Q: What is the target, and where does the binder sit on it?

A: It is a DUF6941 family protein from an unclassified Curtobacterium, possibly just one domain of it. The site covers an exposed strand edge and the largely hydrophobic strand and loop surface beside it.

Q: Here is the target: MIHLGAALLCDAVTVRENLLHVLGGGVTRLPRPGFPAPLAAEVALLLYVDGEPGVEVTHRVTGECRLRGTDDAPIFAFEYTLRTVLGSEEGAQSVSAVLPLGNVGVPAAGAYEITISVDEMPVGRIPFTAILDETLLPSWDDPAN

And the starting minibinder: MKRRYRMYIIDYYEDEDNVYYIIKQEYEFEDDENGIYEDLEIINPVVVKKSLAKSFEDLYGGEEEEEEE

The two are predicted to dock like this:
């Protein structure tokens, strides 16, 4: 048995000693000076797994991200497969994982949604909005005019 | 502990101004001490202006692998 304990869109995530280290968790807005633009964010996942000690279990977490209200292709899709051998202690094991999505190209401003399934059961949604904000264009003086 | 990473272009499409290279990224992670083995596959477009498409292919184009499903 597996259950999704958390899914967060974050500025940055790393895993150390099976713990999530999250910077800027809960991203919902992506202001950018223009599109297309990189997502420059990551998804943190926390999974709880239980089963018979010493027996290998396998689980899949899948998902995709789409611009809402369109039939456009997803801006990403993922398949995460976890195999784990539960230890001799009884009860749940946690697994911390990262989806490194920084290079994903976001083609346009709009409302997007990441949908997440565990073993083909829909369990999560992460909405975010890509926003055109031209005030983010760099401004600097020409150093030698 | 063992980690592997691969990336390759599996397809592309384009609109008036851009090429959208469909890339596939594969990550493997093995932690024998904790009995955790992970495979992650991410498929996403990377958007490149048409004027830069050749440079992108020269720098980031890799061998293509097709997975039959």
């Amino acid at each position: 048995m597996i259950h999704l304990g958390a899914a967060l869109l974050c500025d940055a995530v790393t895993v150390r000693e099976n713990l999530l280290h999250v910077l800027g968790g809960g991203v919902t807005r992506l202001p950018r000076p223009g599109f297309p633009a990189p997502l420059a964010a990551e998804v943190a996942l926390l999974l709880y797994v239980d089963g018979e000690p010493g027996v290998e279990v396998t689980h899949r977490v899948t998902g995709e991200c789409r611009l809402r209200g369109t039939d456009d292709a997803p801006i990403f899709a993922f398949e995460y497969t976890l195999r784990t051998v539960l230890g001799s202690e009884e009860g749940a094991q946690s697994v911390s994982a990262v989806l490194p999505l920084g290079n994903v190209g976001v083609p346009a401003a709009g409302a997007y949604e990441i949908t997440i399934s565990v073993d083909e059961m829909p369990v999560g949604r992460i909405p975010f909005t890509a926003i055109l904000d031209e005030t983010l264009l760099p401004s600097w003086d020409d150093p030698a005019n | 502990m063992k980690r592997r990473y691969r990336m390759y272009i599996i397809d592309y499409y384009e609109d008036e101004d851009n090429v959208y290279y469909i890339i596939k990224q594969e990550y493997e992670f093995e932690d024998d001490e904790n009995g955790i083995y992970e495979d992650l596959e991410i498929i996403n477009p990377v958007v490149v202006k048409k004027s830069l498409a050749k440079s992108f292919e020269d720098l980031y184009g890799g061998e293509e692998e097709e997975e039959e499903e």

How do they fit together?

A: Nothing here is measured in a lab; every structure and outcome is computed. The binder's third strand pairs with the target's edge, with G35, Y37, D39, E41 and I43 making backbone hydrogen bonds to target V85, R83, T81, E79 and A77, respectively. Between them, binder side chains such as E38, L40 and I42 rest on the neighbouring surface. Each mutant is compared with the parent sequence, the best design up to that point.

Q: What does Y37K+I43Q do?

A: It is expected to reduce affinity. Both positions keep their backbone bonds, but lysine loses the packing that Y37 makes against the target's R83. An aromatic ring can lie along an arginine, whereas lysine brings a like charge. That may explain the loss, though I43Q could contribute.

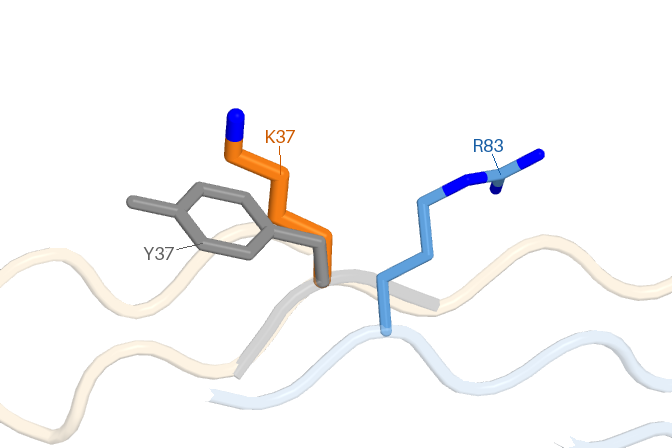
Y37K beside target R83, with the old side chain in gray, the new one in orange and target residues in blue. Each close-up shows one of several predicted models, with close polar atoms joined by dashes; the text goes by what most predictions agree on, which may be fewer bonds.

Q: How about I23L+E38D?

A: The pair is predicted to be very harmful. In the binder's second strand, position 23 gives up a faint contact with target N103. D38 keeps the hydrogen bond and packing with target Y80 and adds L82, but binder G35 loses its bond to target T84. The shorter side chain may tug the strand out of place, although the two edits cannot be separated.

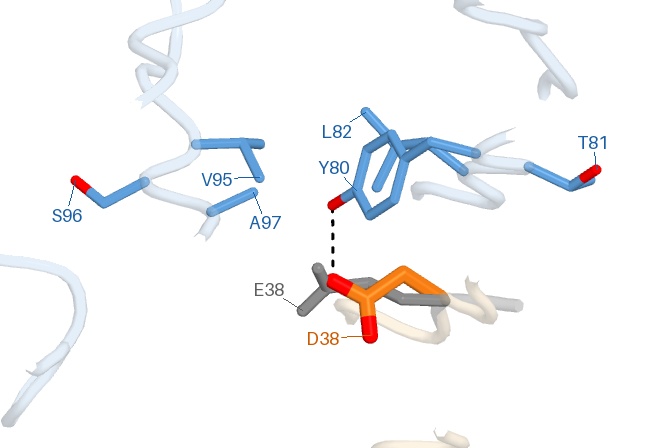
E38D among target residues including Y80, T81 and L82.

Q: And E41R+V46F?

A: This mutant is expected to reduce affinity. Arginine keeps the backbone pairing with target E79 and removes the like charge beside it, which ought to be favorable. F46 only grazes target N103, as valine does. The contacts do not explain the loss.

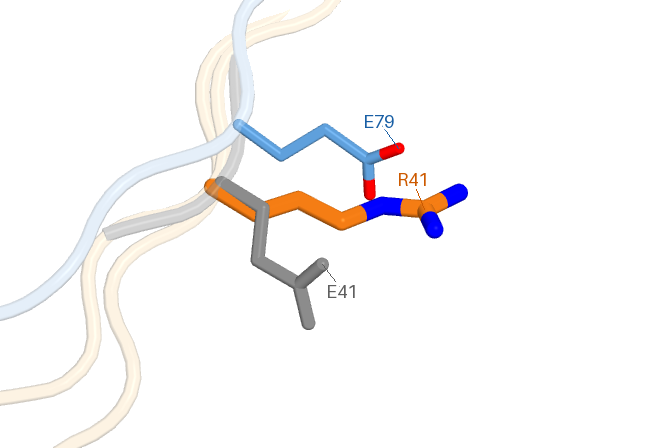
E41R next to target E79.

Q: What happens with I36M+L40W?

A: A large drop in affinity is expected, and the binder cannot be placed with confidence. In the parent sequence, I36 rests on target V95, while L40 sits against target F78, Y80 and L99. Tryptophan may be too bulky for that spot, though losing the branched I36 could also matter.

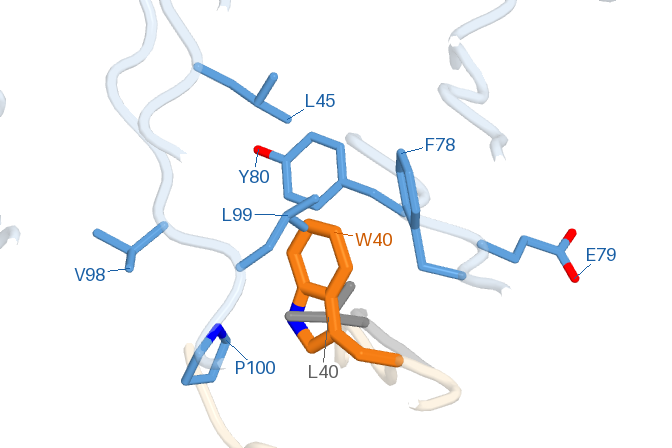
L40W overlaid on the parent's pose, with target residues including F78, Y80 and L99.

Q: What about Y27K+E41D?

A: These edits are predicted to be strongly harmful. Y27, in the binder's second strand, lies against target P100, and lysine makes no lasting contact in its place. D41 retains both the backbone pairing and the like charge at target E79. Aromatic rings pack well on proline, so losing this one is a plausible cause, though aspartate also suits strands poorly.

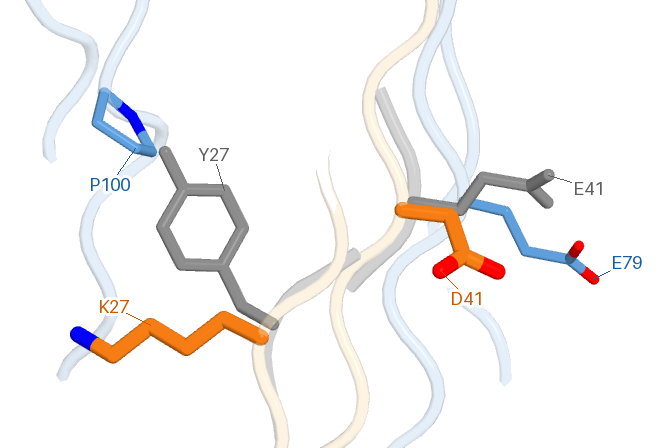
E41D and Y27K with target E79 and P100.

Q: How does L40Q+E41P fare?

A: It is expected to reduce affinity sharply, leaving no reliable bound arrangement. Glutamine would put a polar amide where L40 meets the target's hydrophobic patch. Proline lacks a backbone NH, so it cannot pair fully with target E79 as E41 does. Either could undo the interface.

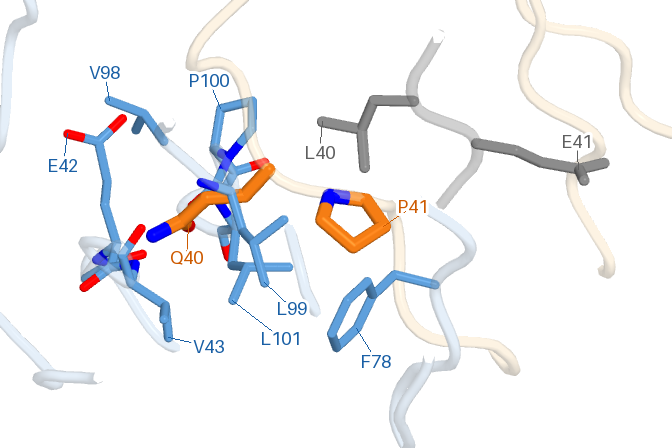
L40Q and E41P overlaid on the parent's pose, with target residues including F78, L99 and P100.

Q: And G35A+L40D?

A: The prediction is again very harmful, with the binder's position uncertain. Aspartate would press a charge against target F78, Y80 and L99, probably at a high cost in lost contact with water. Alanine may also restrict the backbone shape that lets G35 bond to target T84 and V85.

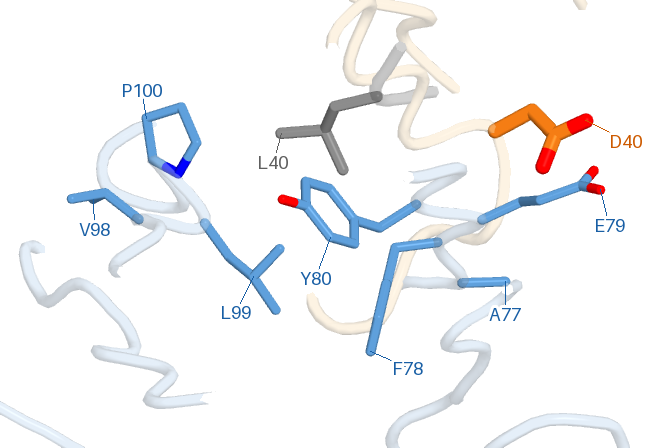
L40D overlaid on the parent's pose, with target residues including F78, Y80 and L99.

Q: What comes of L40H+E41H?

A: The combination is expected to reduce affinity greatly, and no dependable complex emerges. H41 could in principle keep the backbone pairing with target E79. Suspicion falls more on H40, a flat, polar ring where leucine offers a branched hydrocarbon, but that is an inference.

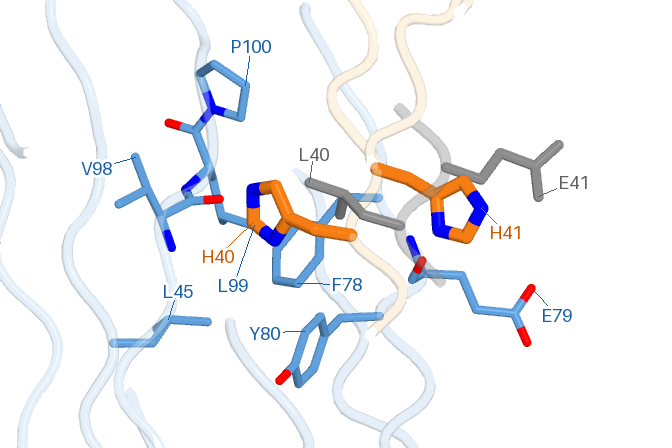
L40H and E41H overlaid on the parent's pose, with target residues including F78, E79 and Y80.

Q: What about L40M+I42R?

A: This is predicted to be severely harmful, and the docking is again unresolved. Methionine is a fairly mild substitute for L40, but arginine brings a charge to where I42 lies on target P100 and L101. Two neighbouring hydrophobic contacts change together, so the result cannot show whether methionine alone would fit.

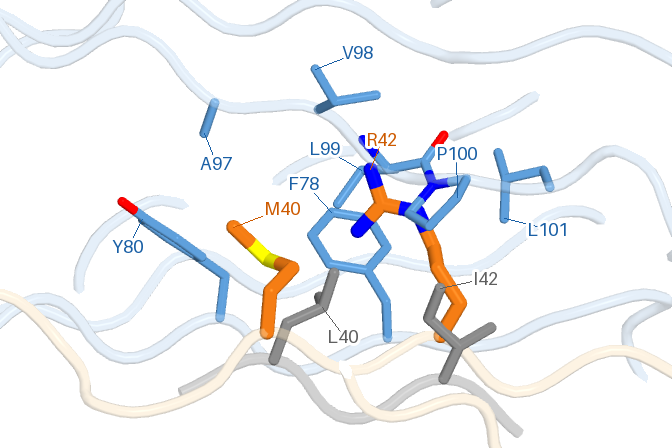
L40M and I42R overlaid on the parent's pose, with target residues including F78, P100 and L101.

Q: How does N18L+E41I compare?

A: It is predicted to be harmless, with no clear gain either. Binder N18 has no regular partner, whereas L18 reaches target P36. I41 keeps the backbone pairing and removes the like charge at target E79. Both changes look attractive, yet together they achieve little, so the parent sequence stays.

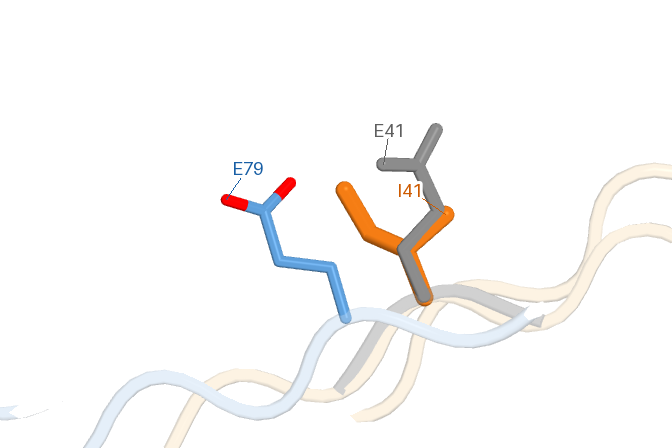
E41I next to target E79.

Q: And I23L+E41N?

A: Here the edits are expected to reduce affinity. L23 again loses the light touch on target N103, while N41 preserves the backbone pairing without a charge. Both edits favor strands less than the residues they replace, which might matter, but the contacts offer no clear cause. Neutral or positive residues beside target E79 have so far brought no gain.

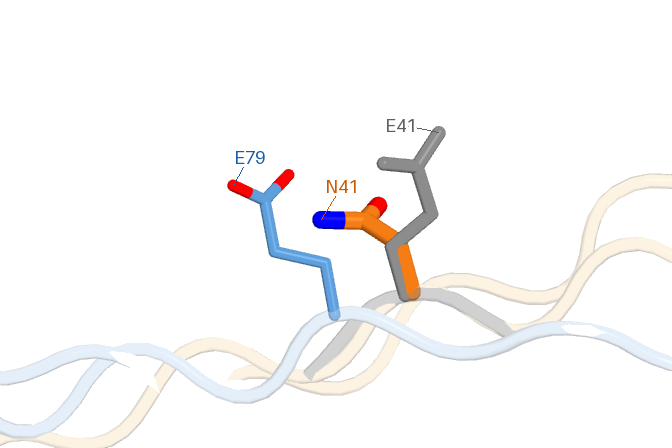
E41N next to target E79.

Q: What does I43L+N44F do?

A: It is expected to enhance affinity. L43 keeps the backbone bond with target A77. F44 packs against target F76 and V104, as asparagine does, and also reaches N103. Elsewhere, binder Q25 gains a hydrogen bond to the backbone of target P100. A large nonpolar ring probably covers this hydrophobic corner better than a small amide, though L43 may share the credit. Both edits enter the parent sequence.

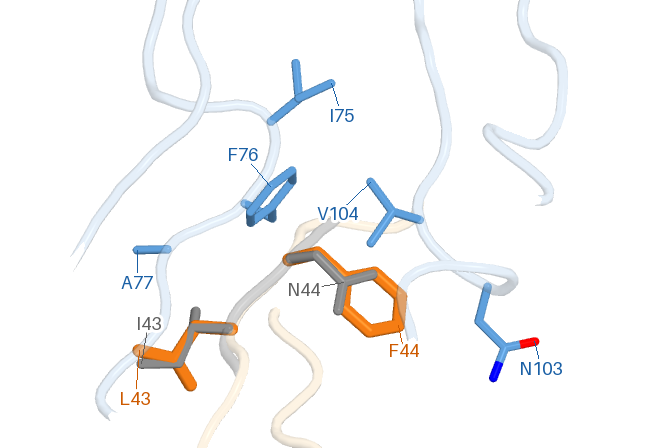
N44F and I43L with target residues including F76, A77, N103 and V104.

Q: From there, what about Y27L+F44H?

A: The mutant is predicted to be highly harmful. L27 still touches target P100, and H44 still meets target F76 and V104, although N103 is lost. So a contact can survive without necessarily keeping its value. Leucine lacks tyrosine's flat face and histidine is smaller and more polar than phenylalanine, so either may pack less well.

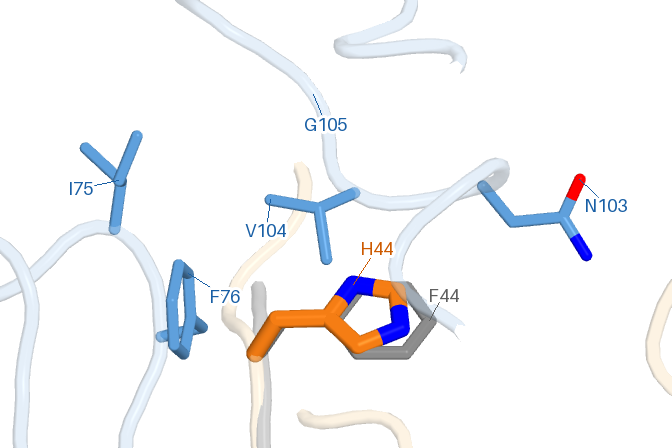
F44H among target residues including F76, N103 and V104.

Q: How about M1R+D39L?

A: This pair is predicted to be helpful. Binder position 1 makes no sustained target contact before or after, and L39 keeps the backbone pairing with target T81. Binder Q25 actually loses its bond to target P100, so the contacts do not account for the gain. Leucine may steady the strand better than aspartate, and both edits make a very acidic binder less negative. Both are carried into the parent sequence.

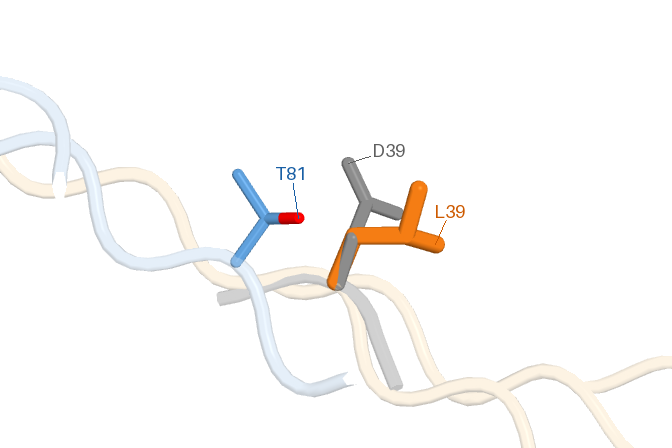
D39L next to target T81.

Q: What happens with L39E+L40I?

A: It is expected to reduce affinity, even though binder Q25 regains its bond to target P100. E39 maintains the backbone pairing with target T81 but restores a negative charge. I40 keeps target Y80 and picks up P100, while losing F78 and L99. Branching closer to the backbone seems to change how the side chain fills the patch, though the glutamate may also be responsible.

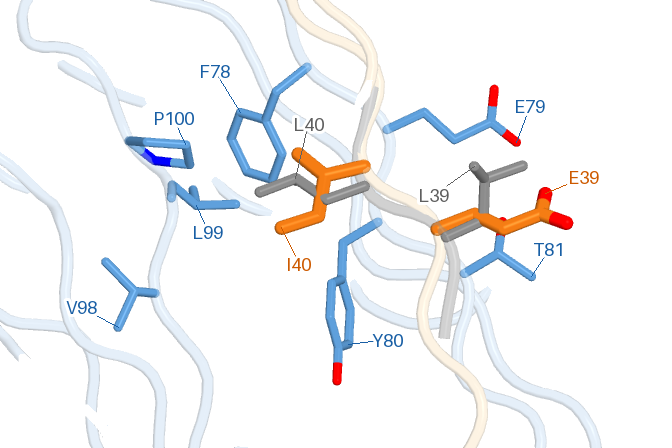
L40I and L39E with target residues including F78, Y80, T81, L99 and P100.

Q: And L40W+F44K?

A: These edits are expected to reduce affinity heavily, with no trustworthy placement of the binder. Tryptophan again adds bulk where L40 meets target F78, Y80 and L99, and lysine replaces the ring lying on target F76, N103 and V104 with a charged chain. Either change could be enough.

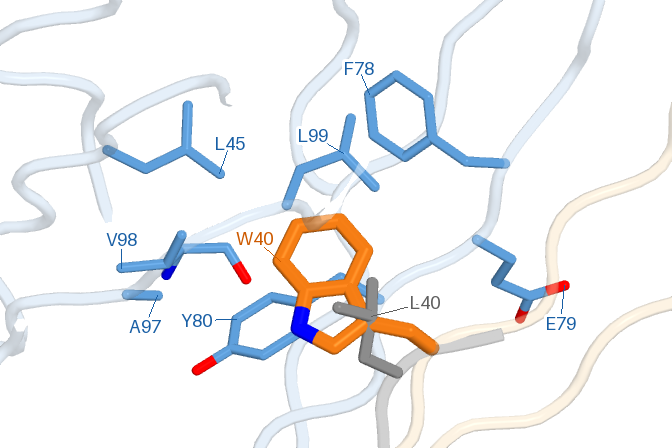
L40W with target residues including F78, Y80 and L99.

Q: Which design comes out best overall?

A: The one carrying M1R+D39L+I43L+N44F. It is predicted to bind better than the starting design, and its modelled interface is confident.

Its sequence is: RKRRYRMYIIDYYEDEDNVYYIIKQEYEFEDDENGIYELLEILFPVVVKKSLAKSFEDLYGGEEEEEEE

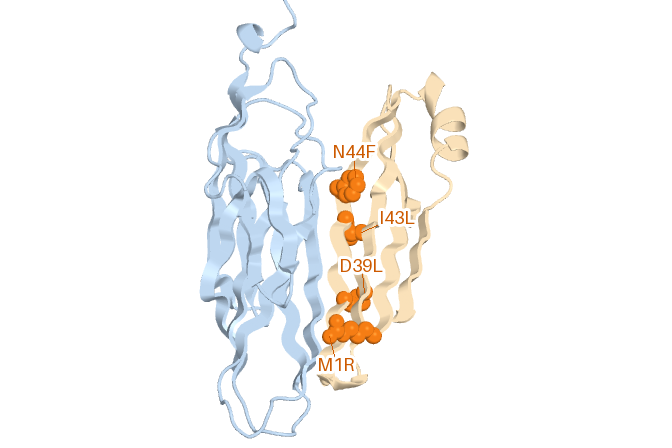
The whole final complex, with the target in pale blue, the binder in pale orange and side chains that differ from the start as orange spheres.

Q: What does this target want from a binder?

A: The predictions favor a strand that pairs with the target's edge from A77 to V85, through binder positions 35, 37, 39, 41 and 43, with hydrophobic side chains covering the surface alongside. Because edits come in pairs, each individual preference is an inference.

The most consistent preference is for leucine at binder position 40, against target F78, Y80 and L99. Every mutant that replaces it does worse, and only the one with isoleucine keeps a confident placement. The predictions also favor isoleucine at 42 on target P100 and L101, and phenylalanine at 44 on target F76, N103 and V104. Tyrosines suit positions 27 and 37, against target P100 and R83, and glutamate suits 38, reaching target Y80. Leucines at 39 and 43 accompany predicted gains, with the backbone pairing intact.

They disfavor charged or polar residues at binder positions 40, 42 and 44, extra bulk at 40, proline within the paired strand, and loss of the tyrosine rings. Removing the like charge beside target E79 brings no predicted gain in these mutants, so keeping the strand paired and the hydrophobic surface covered appears to matter more.